Our target is Elongin-B from Neoptera, a small protein with a ubiquitin-like fold. The site we are looking at is where a helix lies against a beta sheet, with hydrophobic side chains bordered by lysines and an arginine.

Here is the target: MDVFLMIRRKKLTIFTDAKDTTTVLELKKMIEGILKVAPPSQMLFNKDSQLMDDDKTLAEYGLTSATAKAQCPAPIGLALRKENGEFEALELTPYSSPPDLPDVMKSQETNGQEQMDQH

And here is the starting binder, an antibody Fv: VH: QVQLVQSGAEVKKPGASVKVSCKASGYTSEITIDHWVRQAPGQGLEWMGRIIPIIDTIKYAPRLQDRVTMTRDTSTSTVYMELSSLRSEDTAVYYCARLQIFPAVSGPDRDYWGQGTTVTVSS VL: DVVMTQSPLSLPVTLGQPASISCKSSQSLDFSYGNARLNWFQQRPGQSPRRLIYKASNRASGVPDRFSGSGSGTDFTLKISRVEAEDVGVYYCMQDLTDPDTFGQGTRLEIK

In silico complex, binder last:
């Protein structure tokens, strides 16, 4: 089942899709492809600020096609490891306005074209 | 329309430094990844490094890391590449590029390349 | 560094005929979701490079459908179904899986 995510770090927003069977480690590898930051230098947090374990699926954190929709993607917090080896604090600043969705996520069809690995 | 405009051609002596600018116009994005690539006359492409300003990271090609510095001025949407201790083999066209990130993010809608900057190093 | 080896290095082609360029990497470029981090670039004479293909097989915006990419692991191919005059230039494969990014040595496509 497709799930749609909004990965947030300070001012950074990454919109992506995944499967509810996608592991947190696999999501970190997707982020590595974007930001060139290796998974051990990433921490991901669900909407309740729980640290997400690498070996668990997104579904195990309640991310399903019903809760993580293309028109209303589920938020995921991202914190990165600093040069000193310690992780930065997660900044969960309230949004003054939601970021604009990519055109592919405004469609009612869940093709996820910008995040799809096929085509 | 986004356009990457690089500074003009340079002629340098061995041992000097050169600083090439790359200014983006017509669009600003919170997520930019700016690459530098050079091409010696008649040769292939060589990646020099990248800067990702939003996460404050820079990666240099290992062959150049002792001599190259990349910086950004966010107020002018300009990135810079400076190469020091120039040698004749540094004679090349230097390109800046903003390549699309896949999967797509709130970033560029296509690849953009600067026009290239010829740097000639001769005694 | 990941070594990218192209063949042929020179490719004379008759207008309207197909062309095929091989790229081999010194290690697998496979990545998450079965995509390979392999790109193809075109550089026309006197111009900046232009990306044709990303993730081994996806055409970049504005690239004609006569260009196609295929392959996985360490073996990749760029095909042009019918070569046109504007296709003259040098073609590079490039991997962006492992730093530093590395290019193949280039394939010069010329019209016979």
């Amino acid at each position: 089942m497709d799930v749609f995510l909004m990965i947030r770090r300070k001012k950074l927003t990454i919109f992506t899709d995944a499967k509810d069977t996608t592991t947190v480690l696999e999501l970190k590898k997707m982020i590595e492809g974007i930001l060139k930051v290796a998974p051990p230098s990433q921490m991901l947090f669900n909407k309740d600020s729980q640290l997400m374990d690498d070996d668990k699926t997104l579904a195990e954190y309640g991310l399903t096609s019903a809760t993580a929709k293309a028109q209303c993607p589920a938020p995921i917090g991202l914190a990165l490891r600093k040069e000193n080896g310690e992780f930065e604090a997660l900044e969960l600043t309230p949004y003054s306005s939601p970021p604009d969705l990519p055109d592919v996520m405004k469609s009612q069809e869940t093709n996820g074209q910008e995040q799809m690995d096929q085509h | 329309q986004v356009q990457l405009v690089q500074s003009g051609a340079e002629v340098k002596k061995p041992g000097a430094s050169v600083k090439v600018s790359c200014k983006a116009s017509g669009y600003t994005s919170e997520i930019t990844i700016d690459h530098w690539v050079r091409q010696a006359p008649g040769q292939g492409l060589e990646w020099m490094g990248r800067i990702i300003p939003i996460i404050d990271t820079i990666k240099y090609a290992p062959r150049l890391q002792d001599r190259v510095t990349m910086t950004r001025d966010t107020s002018t949407s300009t990135v810079y590449m400076e190469l020091s201790s120039l040698r004749s083999e540094d004679t090349a066209v230097y390109y800046c590029a903003r390549l699309q990130i896949f999967p797509a993010v709130s970033g560029p809608d296509r690849d953009y390349w600067g026009q290239g900057t010829t740097v000639t190093v001769s005694s | 560094d990941v070594v990218m080896t192209q063949s042929p290095l020179s490719l004379p082609v008759t207008l309207g005929q197909p062309a095929s360029i091989s790229c081999k990497s010194s290690q697998s470029l496979d990545f998450s979701y079965g995509n390979a981090r392999l790109n193809w670039f075109q550089q026309r004479p006197g111009q900046s490079p232009r990306r044709l293909i990303y993730k081994a097989s996806n055409r970049a915006s504005g690239v004609p459908d006569r260009f196609s990419g295929s392959g996985s692991g360490t073996d990749f191919t760029l095909k042009i179904s019918r070569v046109e005059a504007e296709d003259v230039g040098v073609y590079y494969c490039m991997q962006d899986l492992t730093d530093p990014d590395t290019f193949g040595q280039g394939t010069r496509l010329e019209i016979k």

Binder residues carry H: or L: for the heavy or light chain, numbered sequentially along each, and target residues have no prefix. Every structure and binding effect you will meet is computed rather than measured.

At the outset, the heavy-chain loops rest on target Leu12, Ile14, Ile34, Leu35 and Leu80, while the light chain meets the stretch from Lys29 to Lys36. We compare each mutant with the parent sequence, meaning the best design so far.

We begin with H:D109S, and predicted binding is essentially unchanged. Neither side chain holds a steady contact from this CDR-H3 position. The pose shifts, adding backbone hydrogen bonds to Thr13 and Phe15 but separating H:Ile101 from Ile34, changes that may offset each other. The parent sequence stays.

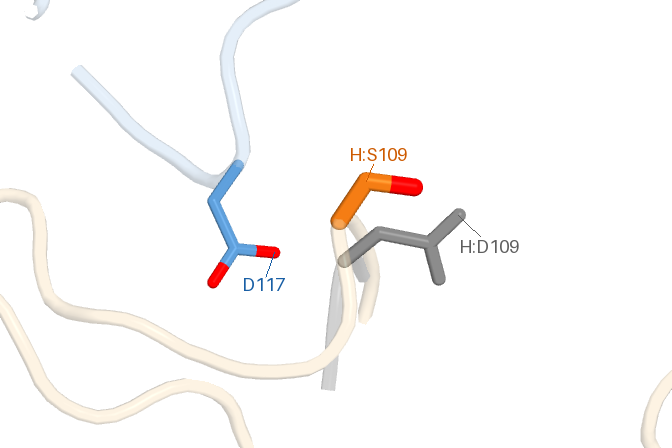
H:D109S near target Asp117, with the old binder overlaid on the new pose, the old side chain gray, the new one orange and target residues blue. The close-ups each come from a single predicted structure, whose polar contacts are dashed; only those that persist from model to model count as bonds in the text.

Next, H:I55L ranks about level with the parent sequence. In CDR-H2, isoleucine lies against Leu35 and Leu80, whereas leucine keeps only Leu35 as the pose moves. A similar aliphatic side chain seems tolerated, but we do not keep it.

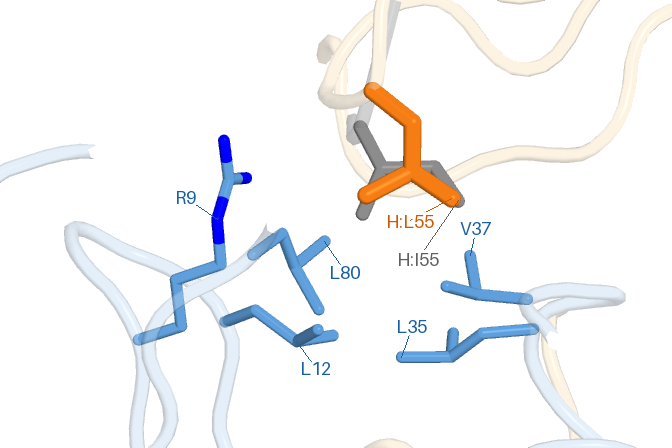
H:I55L among target Arg9, Leu12, Leu35, Val37 and Leu80.

With H:I55D/H:I101V/L:F31H/L:R37T, predicted binding is much weaker. The original residues cover Leu35, Leu80, Ile34, Lys29 and Gly33, and L:Arg37 hydrogen-bonds to the Gly33 backbone. The mutant cannot be placed reliably, so its contacts are unknown. Putting a carboxylate against leucines is plausibly costly, though we cannot single out any substitution.

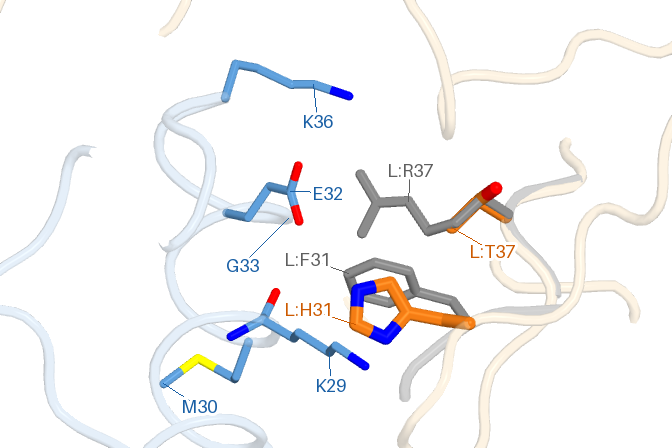
L:F31H/L:R37T overlaid on the parent pose, beside target Lys29, Met30, Gly33 and Lys36.

Now take H:A104Y, which is predicted to boost binding. The alanine in CDR-H3 touches Glu114. In a shifted pose, tyrosine lies against Phe15, Pro102 and Val104, and its backbone hydrogen-bonds to that of Phe15. The ring probably helps by covering nonpolar surface beyond a methyl group's reach. This becomes the parent sequence.

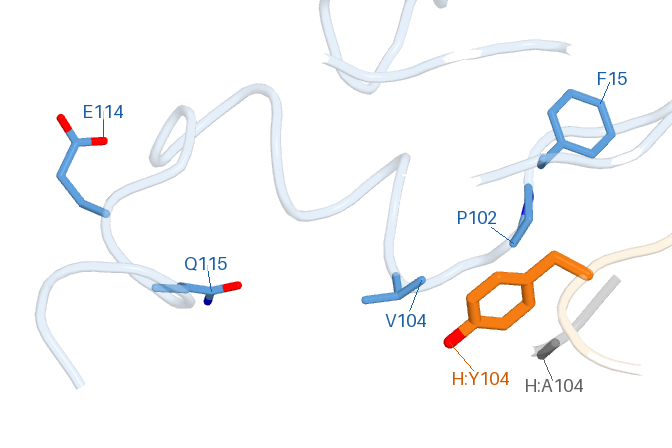
H:A104Y with target Phe15, Pro102, Val104 and Glu114.

For H:R50Q/H:I52L/H:S106R/L:Y33L, the predicted effect is strongly negative. Both new CDR-H2 residues merely graze Lys36, and H:Arg106 trades serine's hydrogen bonds to the Lys11 and Thr13 backbone for contact with Tyr95. L:Leu33 finds new surface around Phe15, but H:Tyr104 leaves Phe15 and Pro102, and H:Ile55 leaves Leu35. The new contacts apparently fail to repay these losses.

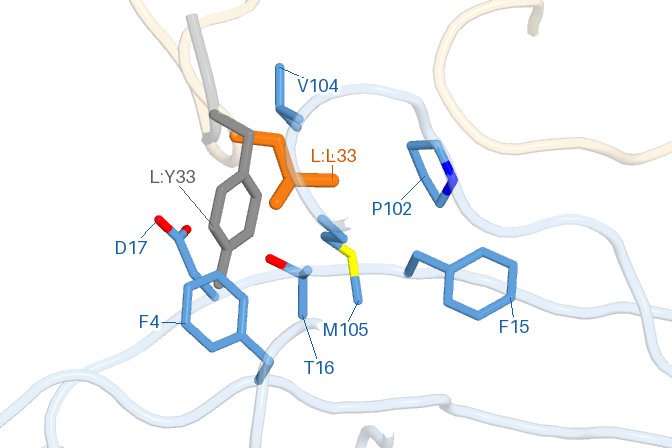
L:Y33L near target Phe4, Phe15, Thr16 and Asp17, with the old binder overlaid on the new pose.

H:I55E/H:S106Y ranks far lower, and no trustworthy pose emerges. Judging from the parent sequence, glutamate would bring charge to Leu35 and Leu80, while tyrosine might crowd the strand where serine hydrogen-bonds to Lys11 and Thr13. Either or both could be responsible.

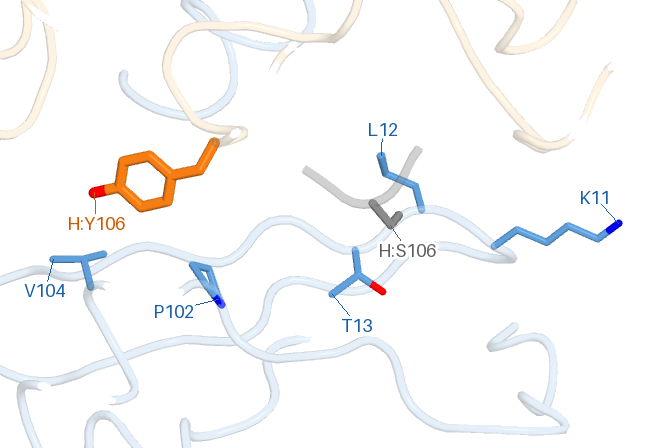
H:S106Y overlaid on the parent pose, near target Lys11, Leu12 and Thr13.

When we make H:I54W/L:Y33S, predicted binding is greatly reduced. H:Ile54 has a backbone hydrogen bond to Arg9. Tryptophan loses it and settles on Leu35 and Leu80, the very residues that H:Ile55 now gives up, so the large ring seems to displace its neighbor. L:Ser33 also drops tyrosine's contact with Ala18, which may contribute.

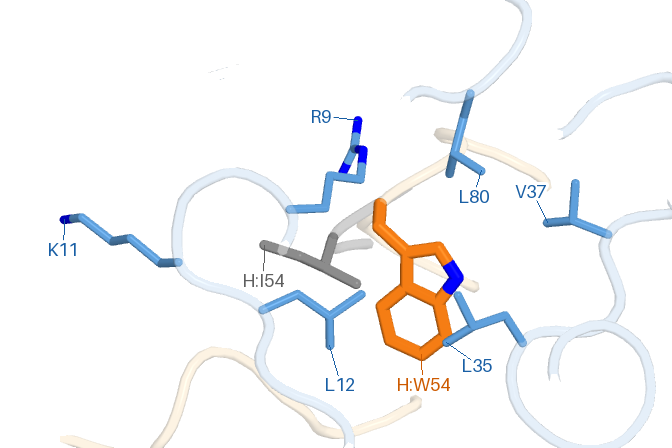
H:I54W with target Arg9, Leu12, Leu35 and Leu80.

H:Y104R/H:S106N/L:F31Y/L:D96G leaves predicted binding about unchanged. The heavy-chain positions lose their steady contacts, including Thr13 and Phe15, and L:Tyr31 keeps Gly33 but not Met30. L:Gly96 preserves the hydrogen bond to Lys36, which needs only its backbone. The contacts do not explain why the losses cost so little. We retain the parent sequence.

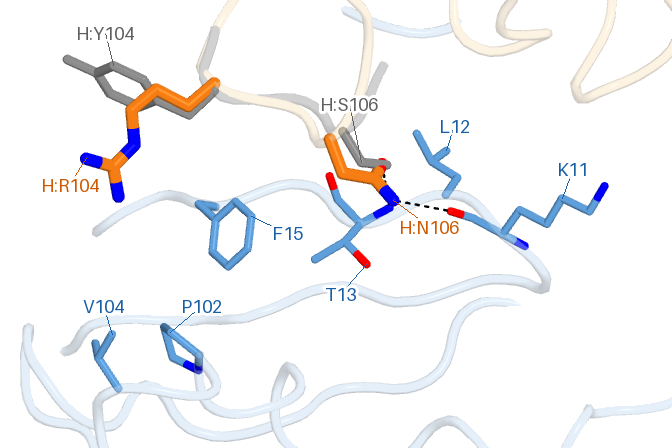
H:Y104R/H:S106N with target Thr13, Phe15, Pro102 and Val104.

Turning to CDR-H1, H:I31T is predicted to diminish binding. Isoleucine touches Lys11 and Leu12, while threonine, in a shifted pose, reaches only Leu12. A smaller, more polar side chain probably covers this leucine and the lysine's hydrocarbon stem less well.

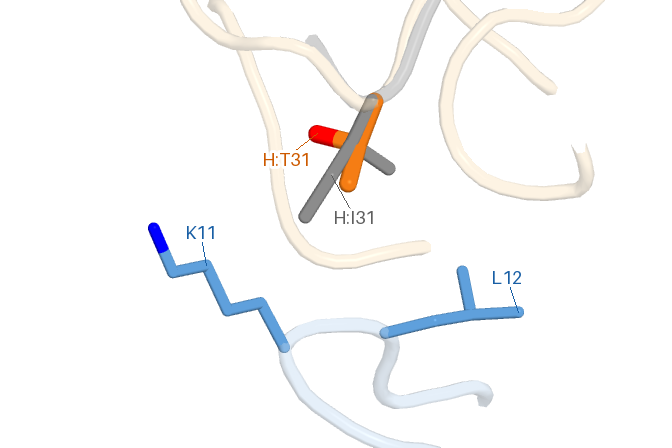
H:I31T beside target Lys11 and Leu12.

With H:I54Y alone, predicted binding is much weaker. The backbone hydrogen bond to Arg9 disappears, and tyrosine takes over Leu35 from H:Ile55. This echoes the tryptophan mutant without any light-chain substitution, suggesting that a bulky ring here is enough to unseat the loop.

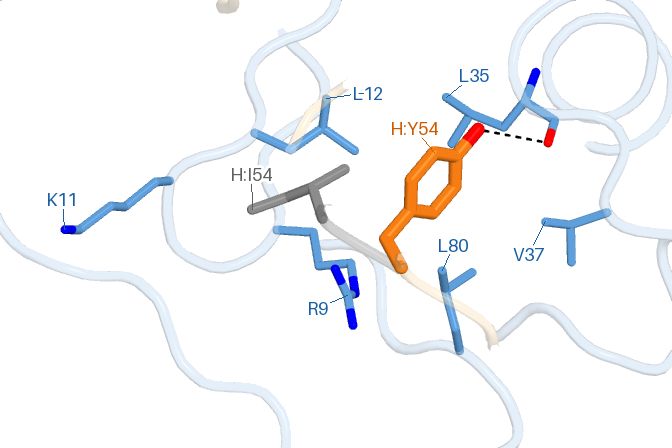
H:I54Y among target Arg9, Leu12, Leu35 and Leu80.

In the same loop, H:I52Y has a large negative predicted effect. Isoleucine rests against Lys36, whereas tyrosine contacts Leu35 instead. A salt bridge appears between H:Glu30 and Lys11, evidently without compensating. The ring may simply fit the end of the helix less well than a compact aliphatic group.

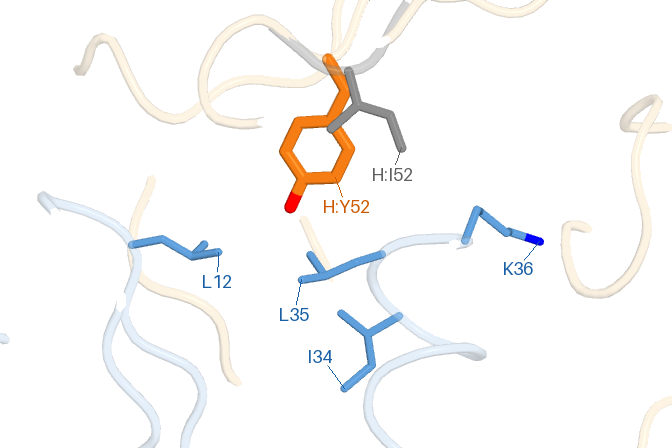
H:I52Y with target Leu12, Ile34, Leu35 and Lys36.

H:R50Q/H:P103I/H:Y104F/L:D96S ranks far lower, with a pose too uncertain to interpret. In the parent sequence, H:Arg50 and L:Asp96 engage Lys36, while H:Pro103 brushes Phe15 and H:Tyr104 lies against it. Removing proline could loosen CDR-H3, and removing arginine could uncover Lys36, but we cannot separate these possibilities.

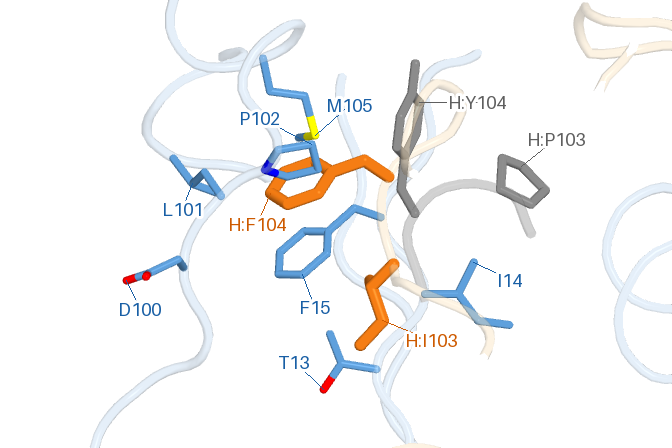
H:P103I/H:Y104F overlaid on the parent pose, near target Thr13, Phe15 and Pro102.

For H:D109S/H:D111F, predicted binding is improved. Neither position steadily touches the target before or after, so the effect looks indirect. The pose adjusts, bringing H:Ile31 to Ile34, H:Tyr104 to Thr16, and H:Pro103 into a backbone hydrogen bond with Phe15. Perhaps replacing the aspartates reshapes CDR-H3. H:D109S alone is neutral on the starting design, but that different background keeps us from crediting phenylalanine alone. Both substitutions enter the parent sequence.

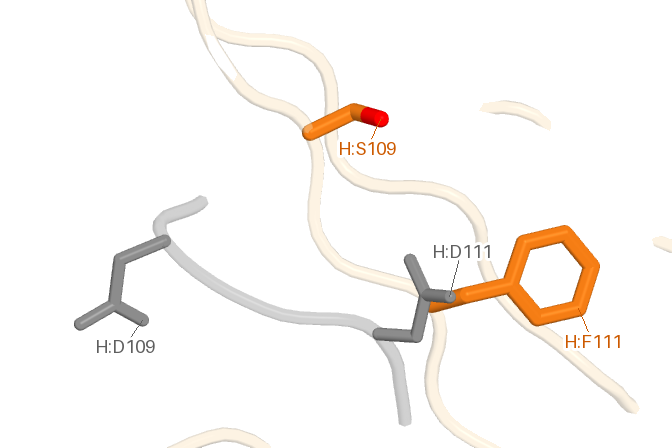
H:D109S/H:D111F, with the old binder overlaid on the new pose and no target residue near enough to draw.

Back in CDR-H2, H:I55Y is predicted to diminish binding sharply. Tyrosine keeps Leu80 but exchanges Leu35 for Val37. Across the interface, L:Phe31 loses Lys29 and L:Arg37 no longer rests against Gly33. Since leucine is tolerated here and retains Leu35, this patch seems to prefer a medium-sized aliphatic side chain.

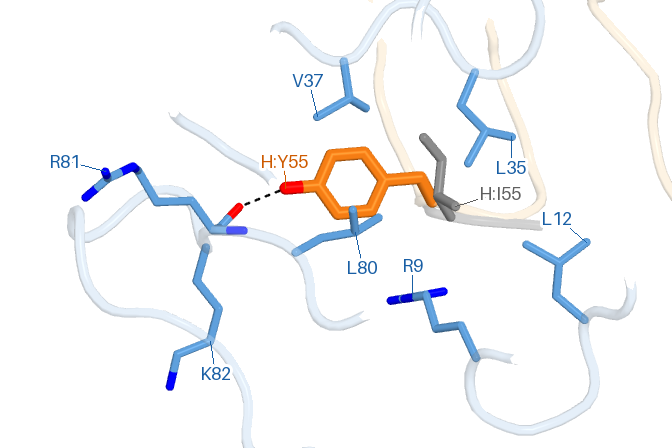
H:I55Y among target Arg9, Leu35, Val37 and Leu80.

With H:F102H/H:Y104R/L:S32I/L:L97I, predicted binding is stronger. H:His102 reaches target Pro102, where phenylalanine has no steady contact, and L:Ile32 adds Met30 to serine's contact with Lys29, a sensible match of nonpolar groups. There are losses as the pose moves: H:Arg104 keeps only Phe15 from tyrosine's broad footprint, L:Ile97 drops a faint touch on Lys36, and H:Ile31 and H:Val105 leave Ile34. The new packing may outweigh these, though no substitution is isolated. All four join the parent sequence.

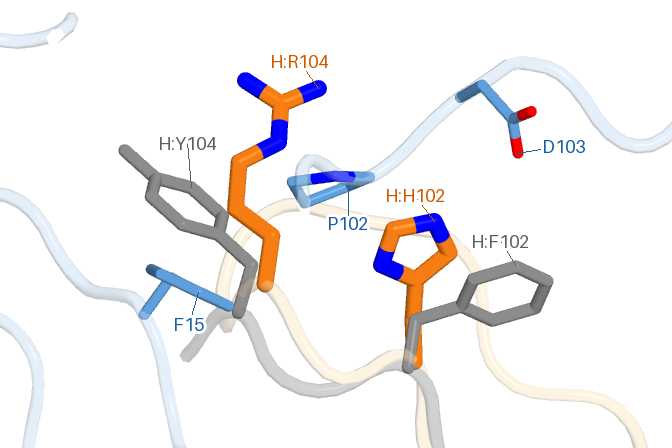
H:F102H/H:Y104R near target Phe15, Pro102 and Asp103, with the old binder overlaid on the new pose.

Now consider H:Y27R/H:R50G/L:Y33Q/L:S61T, for which predicted binding is reduced. Glycine removes the packing of H:Arg50 against Lys36, and L:Gln33 loses tyrosine's glancing contacts around the helix. Heavy-chain position 27 stays off the target, while L:Thr61 meets Gln113 and H:Lys59 gains a hydrogen bond to the Lys36 backbone. Losing H:Arg50 is a plausible cause, since every mutant replacing it ranks lower, but it never changes alone.

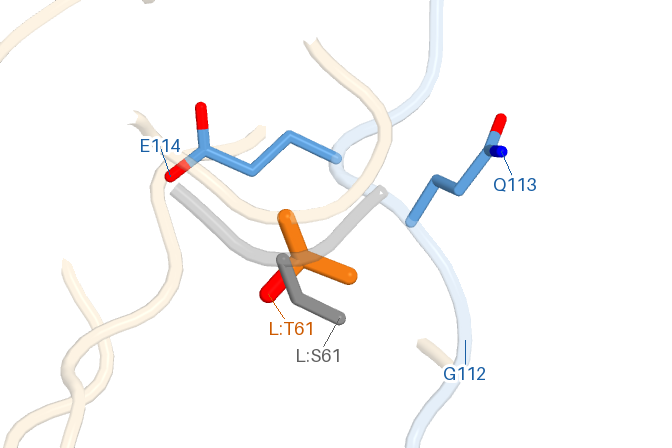
L:S61T beside target Gly112, Gln113 and Glu114.

So the best design carries H:F102H/H:A104R/H:D109S/H:D111F/L:S32I/L:L97I relative to the start. Its predicted binding is much stronger than the starting design's, and its interface is modelled with confidence.

Here is its sequence: VH: QVQLVQSGAEVKKPGASVKVSCKASGYTSEITIDHWVRQAPGQGLEWMGRIIPIIDTIKYAPRLQDRVTMTRDTSTSTVYMELSSLRSEDTAVYYCARLQIHPRVSGPSRFYWGQGTTVTVSS VL: DVVMTQSPLSLPVTLGQPASISCKSSQSLDFIYGNARLNWFQQRPGQSPRRLIYKASNRASGVPDRFSGSGSGTDFTLKISRVEAEDVGVYYCMQDITDPDTFGQGTRLEIK

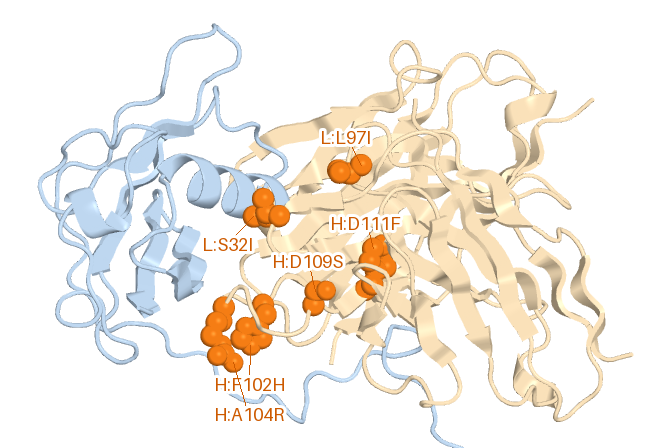
The whole final complex, with the target pale blue, the binder pale orange and side chains that differ from the start as orange spheres.

What, then, does this target want? The predictions favor medium-sized aliphatic side chains on its hydrophobic patch: H:Ile31 at Leu12 and Ile14, H:Ile52 against Lys36, H:Ile54 with its backbone bonded to Arg9, and H:Ile55 on Leu35 and Leu80, where leucine also serves. They favor a CDR-H3 whose backbone pairs with Phe15, through H:Pro103 and H:Val105, with H:Ile101 on Ile34 and either tyrosine or arginine at heavy-chain position 104. Along the helix and just beyond it, the best design keeps L:Phe31 and L:Arg37 at Gly33, and H:Arg50 and the L:Asp96 backbone at Lys36. H:His102, a nonpolar L:Ile32 and replacement of H:Asp109 and H:Asp111 are favored too, though only as parts of combinations.

The predictions argue most clearly against aromatic rings at heavy-chain positions 52, 54 and 55, and against threonine in place of H:Ile31. More tentatively, because other substitutions come along each time, they disfavor an acid in place of H:Ile55 and the loss of H:Arg50 or L:Tyr33.